Target, the HK97 gp10 family phage protein from Micrococcales: MFDMSEVNELAQDLVKSEAKVRDEGKRIVKRGAMNVKRTARQMILASAGSRHPKWYPSSIDFDLDDDGLVAEVGPRLGKKQAFLGKILEYGTATNPPHPHMNPAADEEEPRMQEAVANMVKRALS

Starting nanobody, numbered sequentially along its chain: QVQLVESGGGLVQAGGSLRLSCAASGSIFSEFIAGWYRQAPGKQRELVAAILPTGYSFYADSVKGRFTISRDNAKNTVYLQMNSLKPGDTAVYYCNLDKPGYDEDSTYWGQGTQVTVSS

A model of the two together, with the target as the first chain:
């Protein structure tokens, strides 16, 4: 699973302050996770080409914690070919890397930070 | 609204090259994932190449090493340089801008430009 801890931490702090802010924070976390999942799937489908593992892209999903304030995004254990995630991301001595999870997370981070900042602005007005 | 205008398509012999351009109207082009898709008659539209706001690009396996996507945010334009063209590349090519959002996604498509590769 790929790490979104900095954005998740800010969302947790805001949610503890108000119930309305908590609901907005959960929505932002879930939407960010969906965005990372979508981008990562798109990248690996394109990058791996005709030799890509047939079922691996559909193994990419997200899980929310009990409070809905922390998301983990990546290949879900138990899905077909999910175990290939690290091999595809980083490659091996004989296979080139196909980065998808790390670039997808890096791309989403500033968008999620902006969404959280906008939520804070709305809460303070 | 954002409007997309593709250009650069046409007829070319196998082994030749074309450069597609897609100019976007609007002030927030730099926030979009920009991409090229293609659709041959009777087939589903497929991703050819895309480039993230961060500059990270990715390609369909069938075009890797032959096609290069790039963007110029100052001109609100995304390009697809297509080299070593094959008859199997014949399709209508569509420009796409996609911005994942938190309230609502924004996605825009061009009208398409025909690329025909003769043998």
């Amino acid at each position: 699973m790929f790490d979104m801890s900095e954005v998740n931490e800010l969302a947790q702090d805001l949610v503890k302050s108000e119930a309305k802010v908590r609901d907005e924070g959960k929505r932002i976390v879930k939407r960010g996770a969906m965005n990372v999942k979508r981008t990562a799937r798109q990248m690996i489908l394109a990058s791996a080409g005709s030799r890509h593992p047939k079922w691996y892209p559909s193994s990419i999903d997200f899980d929310l914690d009990d409070d809905g304030l922390v998301a983990e995004v990546g290949p879900r254990l138990g899905k077909k070919q999910a175990f290939l995630g690290k091999i595809l991301e980083y490659g091996t001595a004989t296979n080139p890397p196909h980065p998808h999870m790390n670039p997808a997370a890096d791309e989403e981070e500033p968008r999620m930070q902006e969404a959280v900042a906008n939520m804070v602005k709305r809460a303070l007005s | 609204q954002v409007q997309l205008v593709e250009s650069g398509g046409g007829l070319v012999q196998a082994g030749g090259s074309l450069r597609l351009s897609c100019a976007a109207s609007g002030s927030i082009f730099s926030e979009f994932i920009a991409g090229w898709y293609r659709q041959a008659p009777g087939k589903q539209r497929e991703l050819v190449a895309a480039i993230l706001p961060t500059g990270y690009s990715f390609y369909a396996d069938s075009v890797k090493g032959r096609f290069t996507i790039s963007r110029d945010n100052a001109k609100n334009t995304v390009y697809l340089q297509m080299n070593s063209l094959k008859p199997g590349d014949t399709a209508v090519y569509y420009c796409n801008l996609d911005k994942p959002g938190y309230d609502e996604d924004s996605t825009y498509w061009g009208q398409g430009t025909q690329v025909t590769v003769s043998s």

All structures and outcomes here are computed, and no judgment of binding has been checked by experiment.

## Round 1: G101V

Valine replaces Gly101 in the binder's CDR3, whose backbone hydrogen-bonds to the target's Arg31. The result is a predicted loss, and the starting design stays. The variant has no reliable docked position. Glycine permits backbone angles and close approaches that a branched side chain hinders, and this loop may depend on them.

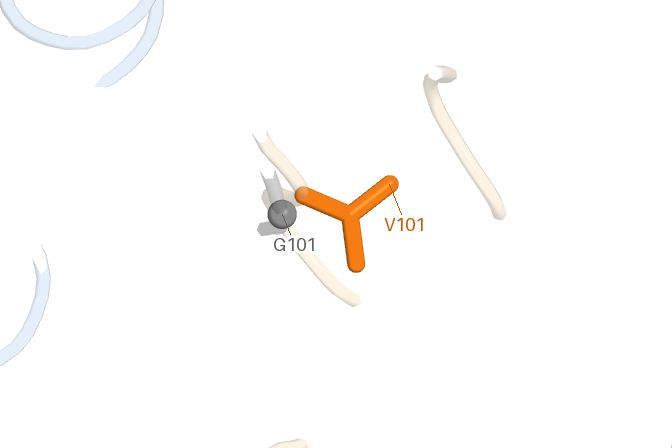
G101V, with no target residue near enough to draw; close-ups show old side chains in gray, new ones in orange and target residues in blue. Here and below, any dashes link polar atoms that lie close in one sampled model; the description keeps to bonds found in a majority of the models.

## Round 2: P100K and Y102Q

Two CDR3 residues change together. Pro100 rests against the target's Asn35, Arg38 and Arg111. Tyr102 lies across target residues Ile28, Arg31, Gly32, Glu108, Arg111, Met112 and Ala115, with hydrogen bonds to Glu108 and, through its backbone, Arg27.

The pair comes out ahead in the prediction and becomes the current lead. Lys100 still meets Asn35 and Arg38, and its backbone bonds to Arg111. Gln102 bonds to the backbone of Ile28 and touches Ile28, Arg31 and Ala115. Salt bridges from binder Asp98 and Asp103 to target Arg38 and Arg27 disappear. The loop may seat more comfortably, but neither replacement can be credited alone.

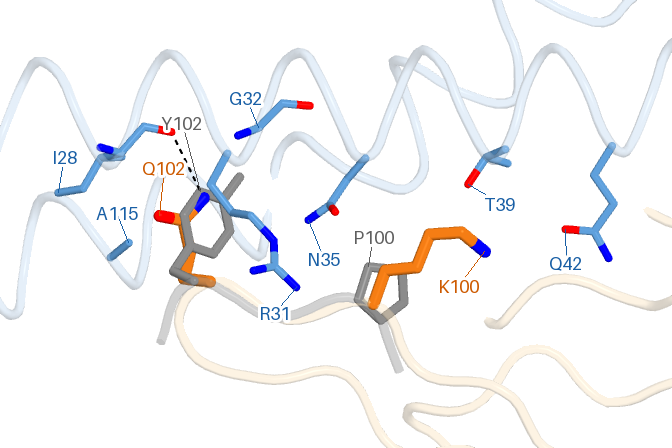
P100K and Y102Q beside target Ile28, Arg31, Gly32, Asn35, Thr39, Gln42 and Ala115.

## Round 3: E104G

Glu104 in CDR3, which only grazes the target's Arg31, becomes glycine. This design is superior by the score and is carried forward. Gly104 is just as peripheral, so contacts do not explain the difference. Added backbone freedom may help the loop place its other residues.

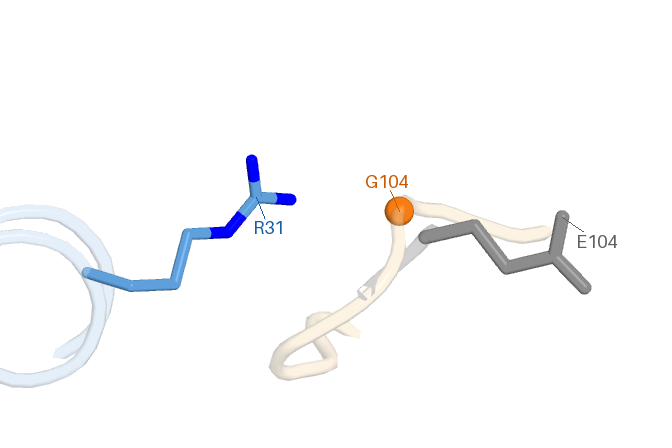
E104G near target Arg31.

## Round 4: K100E

This replacement reverses the charge of binder Lys100, which lies against the target's Asn35 and Arg38, now hydrogen-bonds to Gln42, and reaches Arg111 through its backbone. A large predicted loss follows, leaving the current lead in place. No dependable pose emerges. Nearby arginines might seem to invite an acid, but glutamate may be a poor substitute for lysine's long hydrocarbon stem and hydrogen-bond-donating tip.

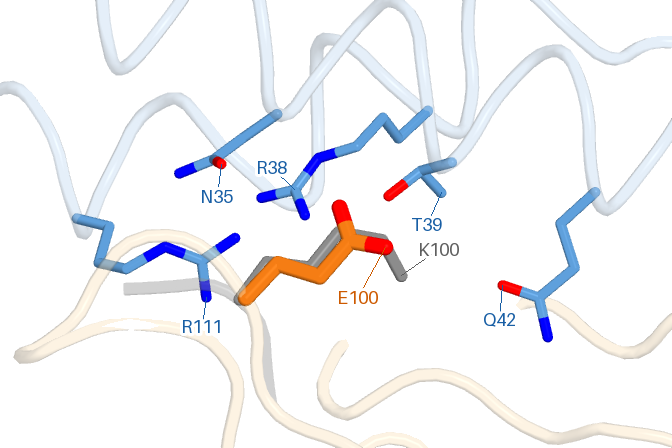
K100E laid onto the earlier design's pose, with target Asn35, Arg38, Thr39, Gln42 and Arg111.

## Round 5: D105N

Asp105 in CDR3 forms salt bridges with the target's Arg31 and Arg38, and here it becomes asparagine. The variant falls far behind in the prediction and is dropped. Its placement on the target is uncertain. Since asparagine keeps nearly the same shape, the negative charge is probably what holds this part of the loop to the arginines.

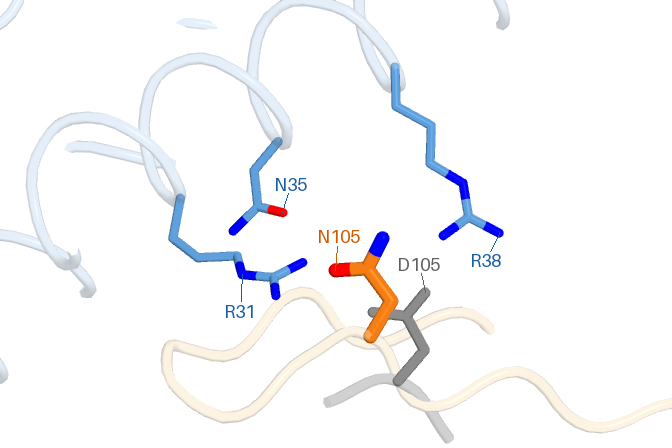
D105N with target Arg31, Asn35 and Arg38.

## Round 6: G104S

Serine takes the place of binder Gly104, at the fringe of the target's Arg31. By the score it is far inferior to the current lead, which stays. The model finds no convincing way to dock it. The loop may favor a turn that comes easily to glycine, although size alone cannot be the reason, since earlier designs dock with glutamate here.

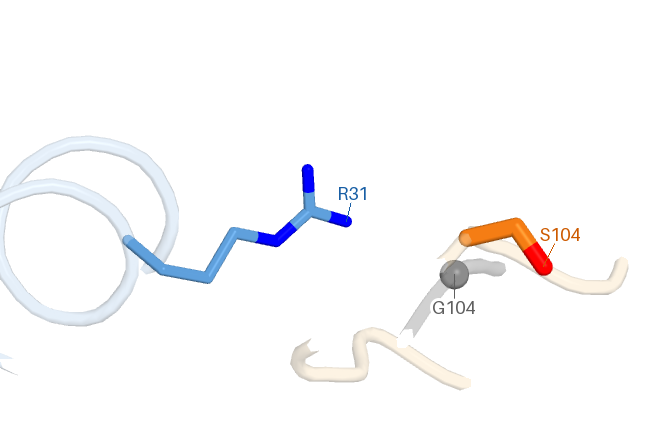
G104S near target Arg31.

## Round 7: Y59R

Tyr59 in CDR2, in only marginal contact with the target's Ala46, is changed to arginine. The design comes out behind in the prediction and is set aside. Arg59 is equally marginal, but binder Leu52 and Thr54 both lose their packing against target Glu107. The effect seems indirect, perhaps a shift in how CDR2 sits.

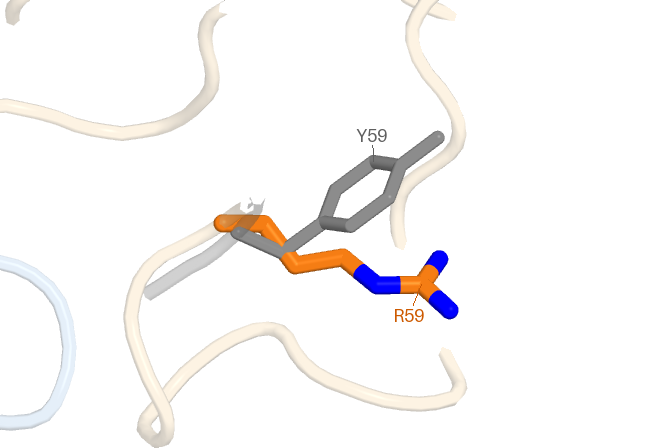
Y59R, with no target residue close enough to be drawn.

## Round 8: G101S

Binder Gly101, with its backbone bond to the target's Arg31, now becomes serine. The predicted loss is large, and the glycine is kept. As with valine, no trustworthy pose is found. Even a small polar side chain appears to disturb the loop, which suggests that valine's branching and greasiness are not the whole problem.

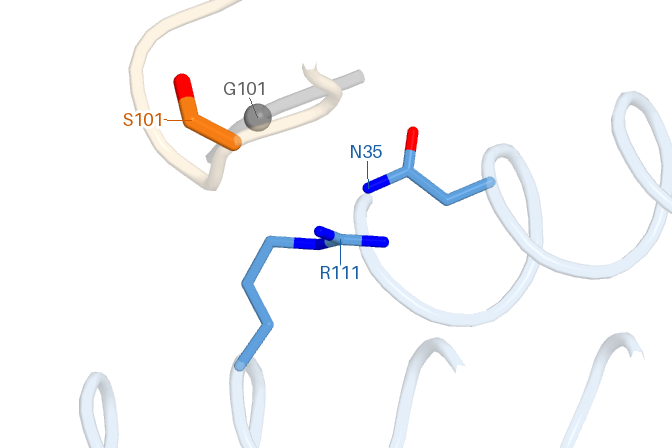
G101S with target Asn35 and Arg111.

## Round 9: T54H

Histidine replaces Thr54 in CDR2, which nestles against the target's Glu107. The variant is far inferior by the score and goes no further. His54 hardly reaches Glu107. Its ring may be unable to sit as close to this helix as the compact threonine does.

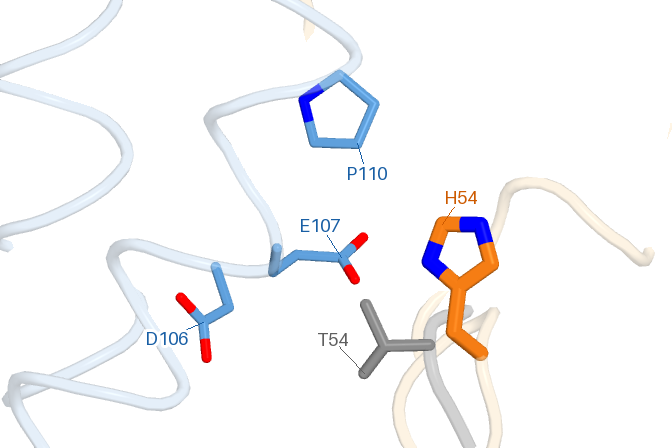
T54H with target Asp106, Glu107 and Pro110.

## Round 10: P53T

Pro53 in CDR2 also leans on the target's Glu107, and the replacement is threonine. This brings a predicted gain and a new current lead.

Thr53 keeps the packing and hydrogen-bonds to Glu107 through both backbone and side chain. Proline has neither a backbone NH nor a hydroxyl, so the likely benefit is that an acidic target residue now has donors to pair with. Elsewhere, binder Ile33 comes against Glu107 as Thr54 leaves it, and the backbone of binder Lys100 gains a bond to target Asn35.

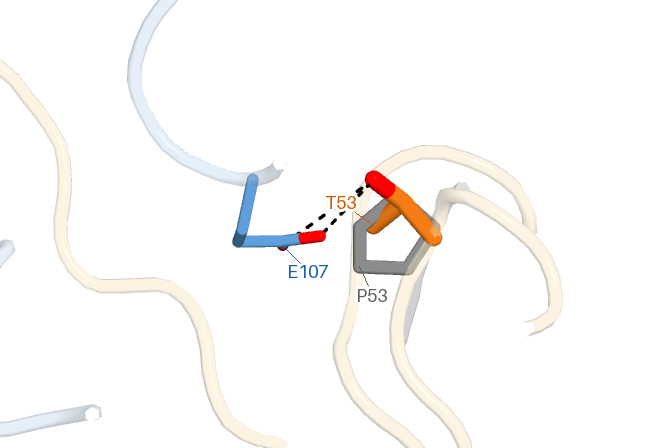
P53T beside target Glu107.

## Round 11: F32Y and K100P

Phe32 in CDR1, which has no lasting contact with the target, becomes tyrosine, while binder Lys100 returns to proline. The lysine touches target Asn35 and Arg38, and its backbone bonds to Asn35 and Arg111.

Together the replacements come out behind in the prediction, and neither is kept. Tyr32 stays clear of the target. Pro100 packs against Asn35, Arg38 and Arg111 and keeps the Arg111 bond, and binder Asp98 regains its salt bridge to Arg38. However, the backbone bonds from binder positions 100 and 101 to Asn35 both vanish. Proline's rigid ring could account for that, though an effect of Tyr32 cannot be excluded.

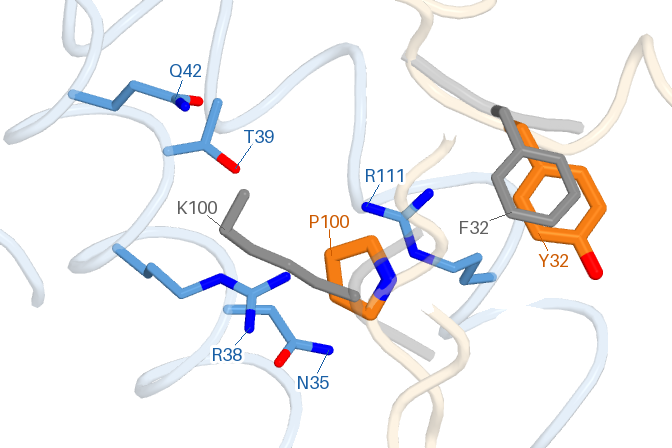
F32Y and K100P, with target Asn35, Arg38, Thr39, Gln42 and Arg111.

## Round 12: L52Y

Leu52 in CDR2 fits against the target's Met43, Pro103 and Glu107, and tyrosine is put in its place. The score ranks this design far inferior, so leucine remains. Tyr52 retains Met43 and Glu107 but not Pro103. Binder Tyr56 comes away from target Met43 and Pro99, and framework Tyr37 loses its hydrogen bond to target Gln42. The larger ring probably pries its neighbors off this patch.

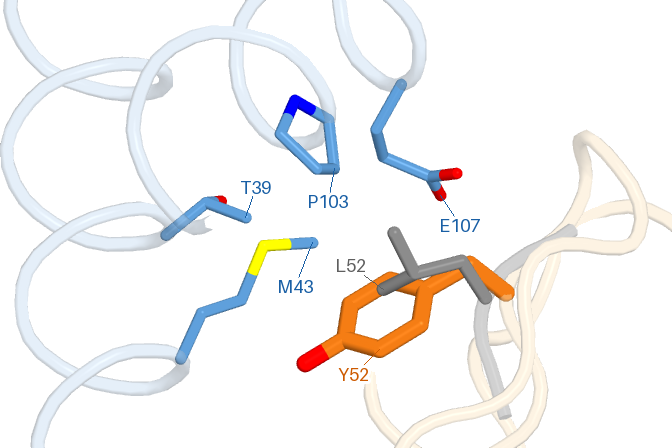
L52Y with target Thr39, Met43, Pro103 and Glu107.

## Round 13: Q102S

Binder Gln102 is shortened to serine. The glutamine touches the target's Ile28, Arg31 and Ala115 and hydrogen-bonds to the Ile28 backbone and, in the current lead, Glu108. The outcome is a predicted loss, and Gln102 stays.

Ser102 merely brushes Arg31. Binder Lys100 and Gly101 lose their backbone bonds to target Asn35, and binder Asp105 its salt bridge to Arg31. Serine seems too short to span the target's helices as glutamine and tyrosine do, which would loosen the surrounding loop.

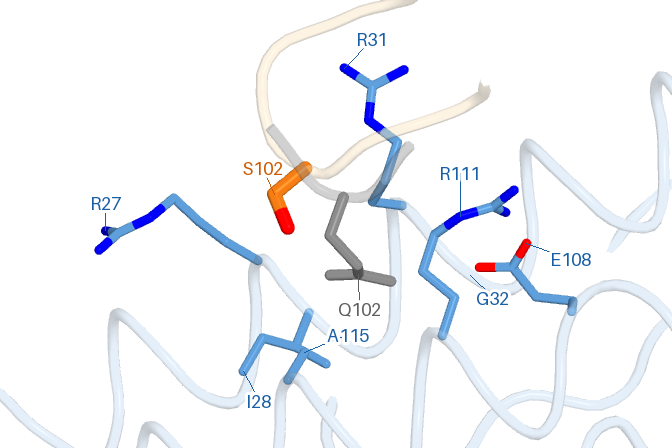
Q102S among target Arg27, Ile28, Arg31, Gly32, Glu108, Arg111 and Ala115.

## Round 14: G101R

Arginine replaces binder Gly101, whose backbone now bonds to both Arg31 and Asn35 of the target. The variant lands far behind in the prediction and is discarded. Arg101 keeps only the Arg31 bond, while binder Lys100 loses its bond to Asn35 and binder Gln102 its bond to target Ile28. Charge repulsion may contribute, but the uncharged valine and serine also fare poorly, so the simplest inference is that any side chain interferes here.

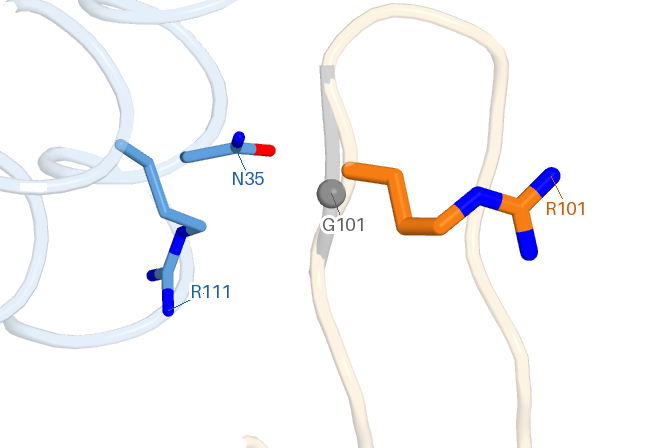
G101R with target Asn35 and Arg111.

## Round 15: G104P

Proline replaces binder Gly104, which skims the target's Arg31. A large predicted loss results, and the current lead stands. Pro104 makes no persistent target contact. Binder Gln102 gains a backbone bond to target Arg31 but loses its bond to Ile28, and binder Lys100 gives up its Asn35 bond and Arg38 packing. With glycine also ahead of glutamate and serine, this position probably matters through the shape it allows the loop.

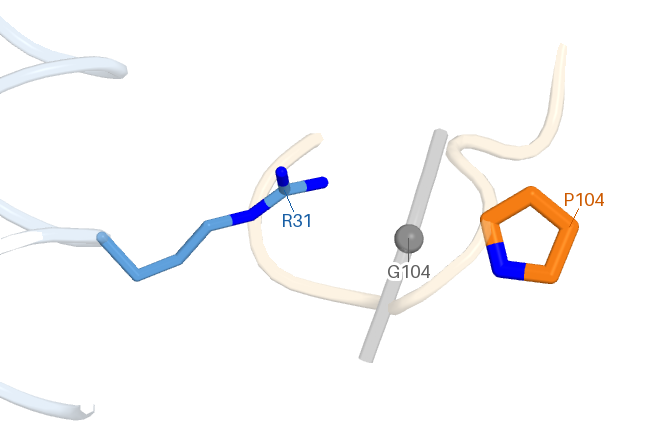
G104P near target Arg31.

## What the target asks of a binder

The best design is the one from round 10, carrying P53T, P100K, Y102Q and E104G. It is far superior to the start by the score, with moderate confidence in its predicted interface.

Its sequence is: QVQLVESGGGLVQAGGSLRLSCAASGSIFSEFIAGWYRQAPGKQRELVAAILTTGYSFYADSVKGRFTISRDNAKNTVYLQMNSLKPGDTAVYYCNLDKKGQDGDSTYWGQGTQVTVSS

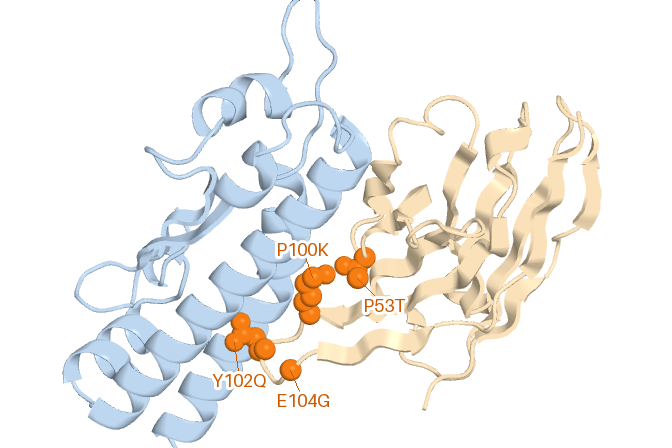
The final complex, with the target in pale blue, the binder in pale orange and the side chains that differ from the start as orange spheres.

Along the target helix bearing Arg31, Asn35 and Arg38, the predictions favor a CDR3 that brings its backbone close. Binder Asp105 supplies a negative charge for the two arginines, and Lys100 and Gly101 make backbone hydrogen bonds. Position 102 suits a polar side chain long enough to reach target Ile28 and Glu108, such as glutamine, and position 104 does best as glycine.

Around the target's Met43, Pro103 and Glu107, the predictions favor compact CDR2 residues: leucine at 52, a hydrogen-bond donor such as threonine at 53, and threonine at 54. Binder Tyr56 and Phe58 cover Met43, while framework Tyr37, Asp61 and Lys64 bond to target Gln42, Ala46 and Ser47, respectively, though none of these is varied.

In the binder, the predictions argue against side chains at 101 and 104, glutamate at 100, shortening Gln102, neutralizing Asp105, rings in place of Leu52 or Thr54, and arginine at 59. Even residues that scarcely meet the target deserve care, because they may position the ones that do.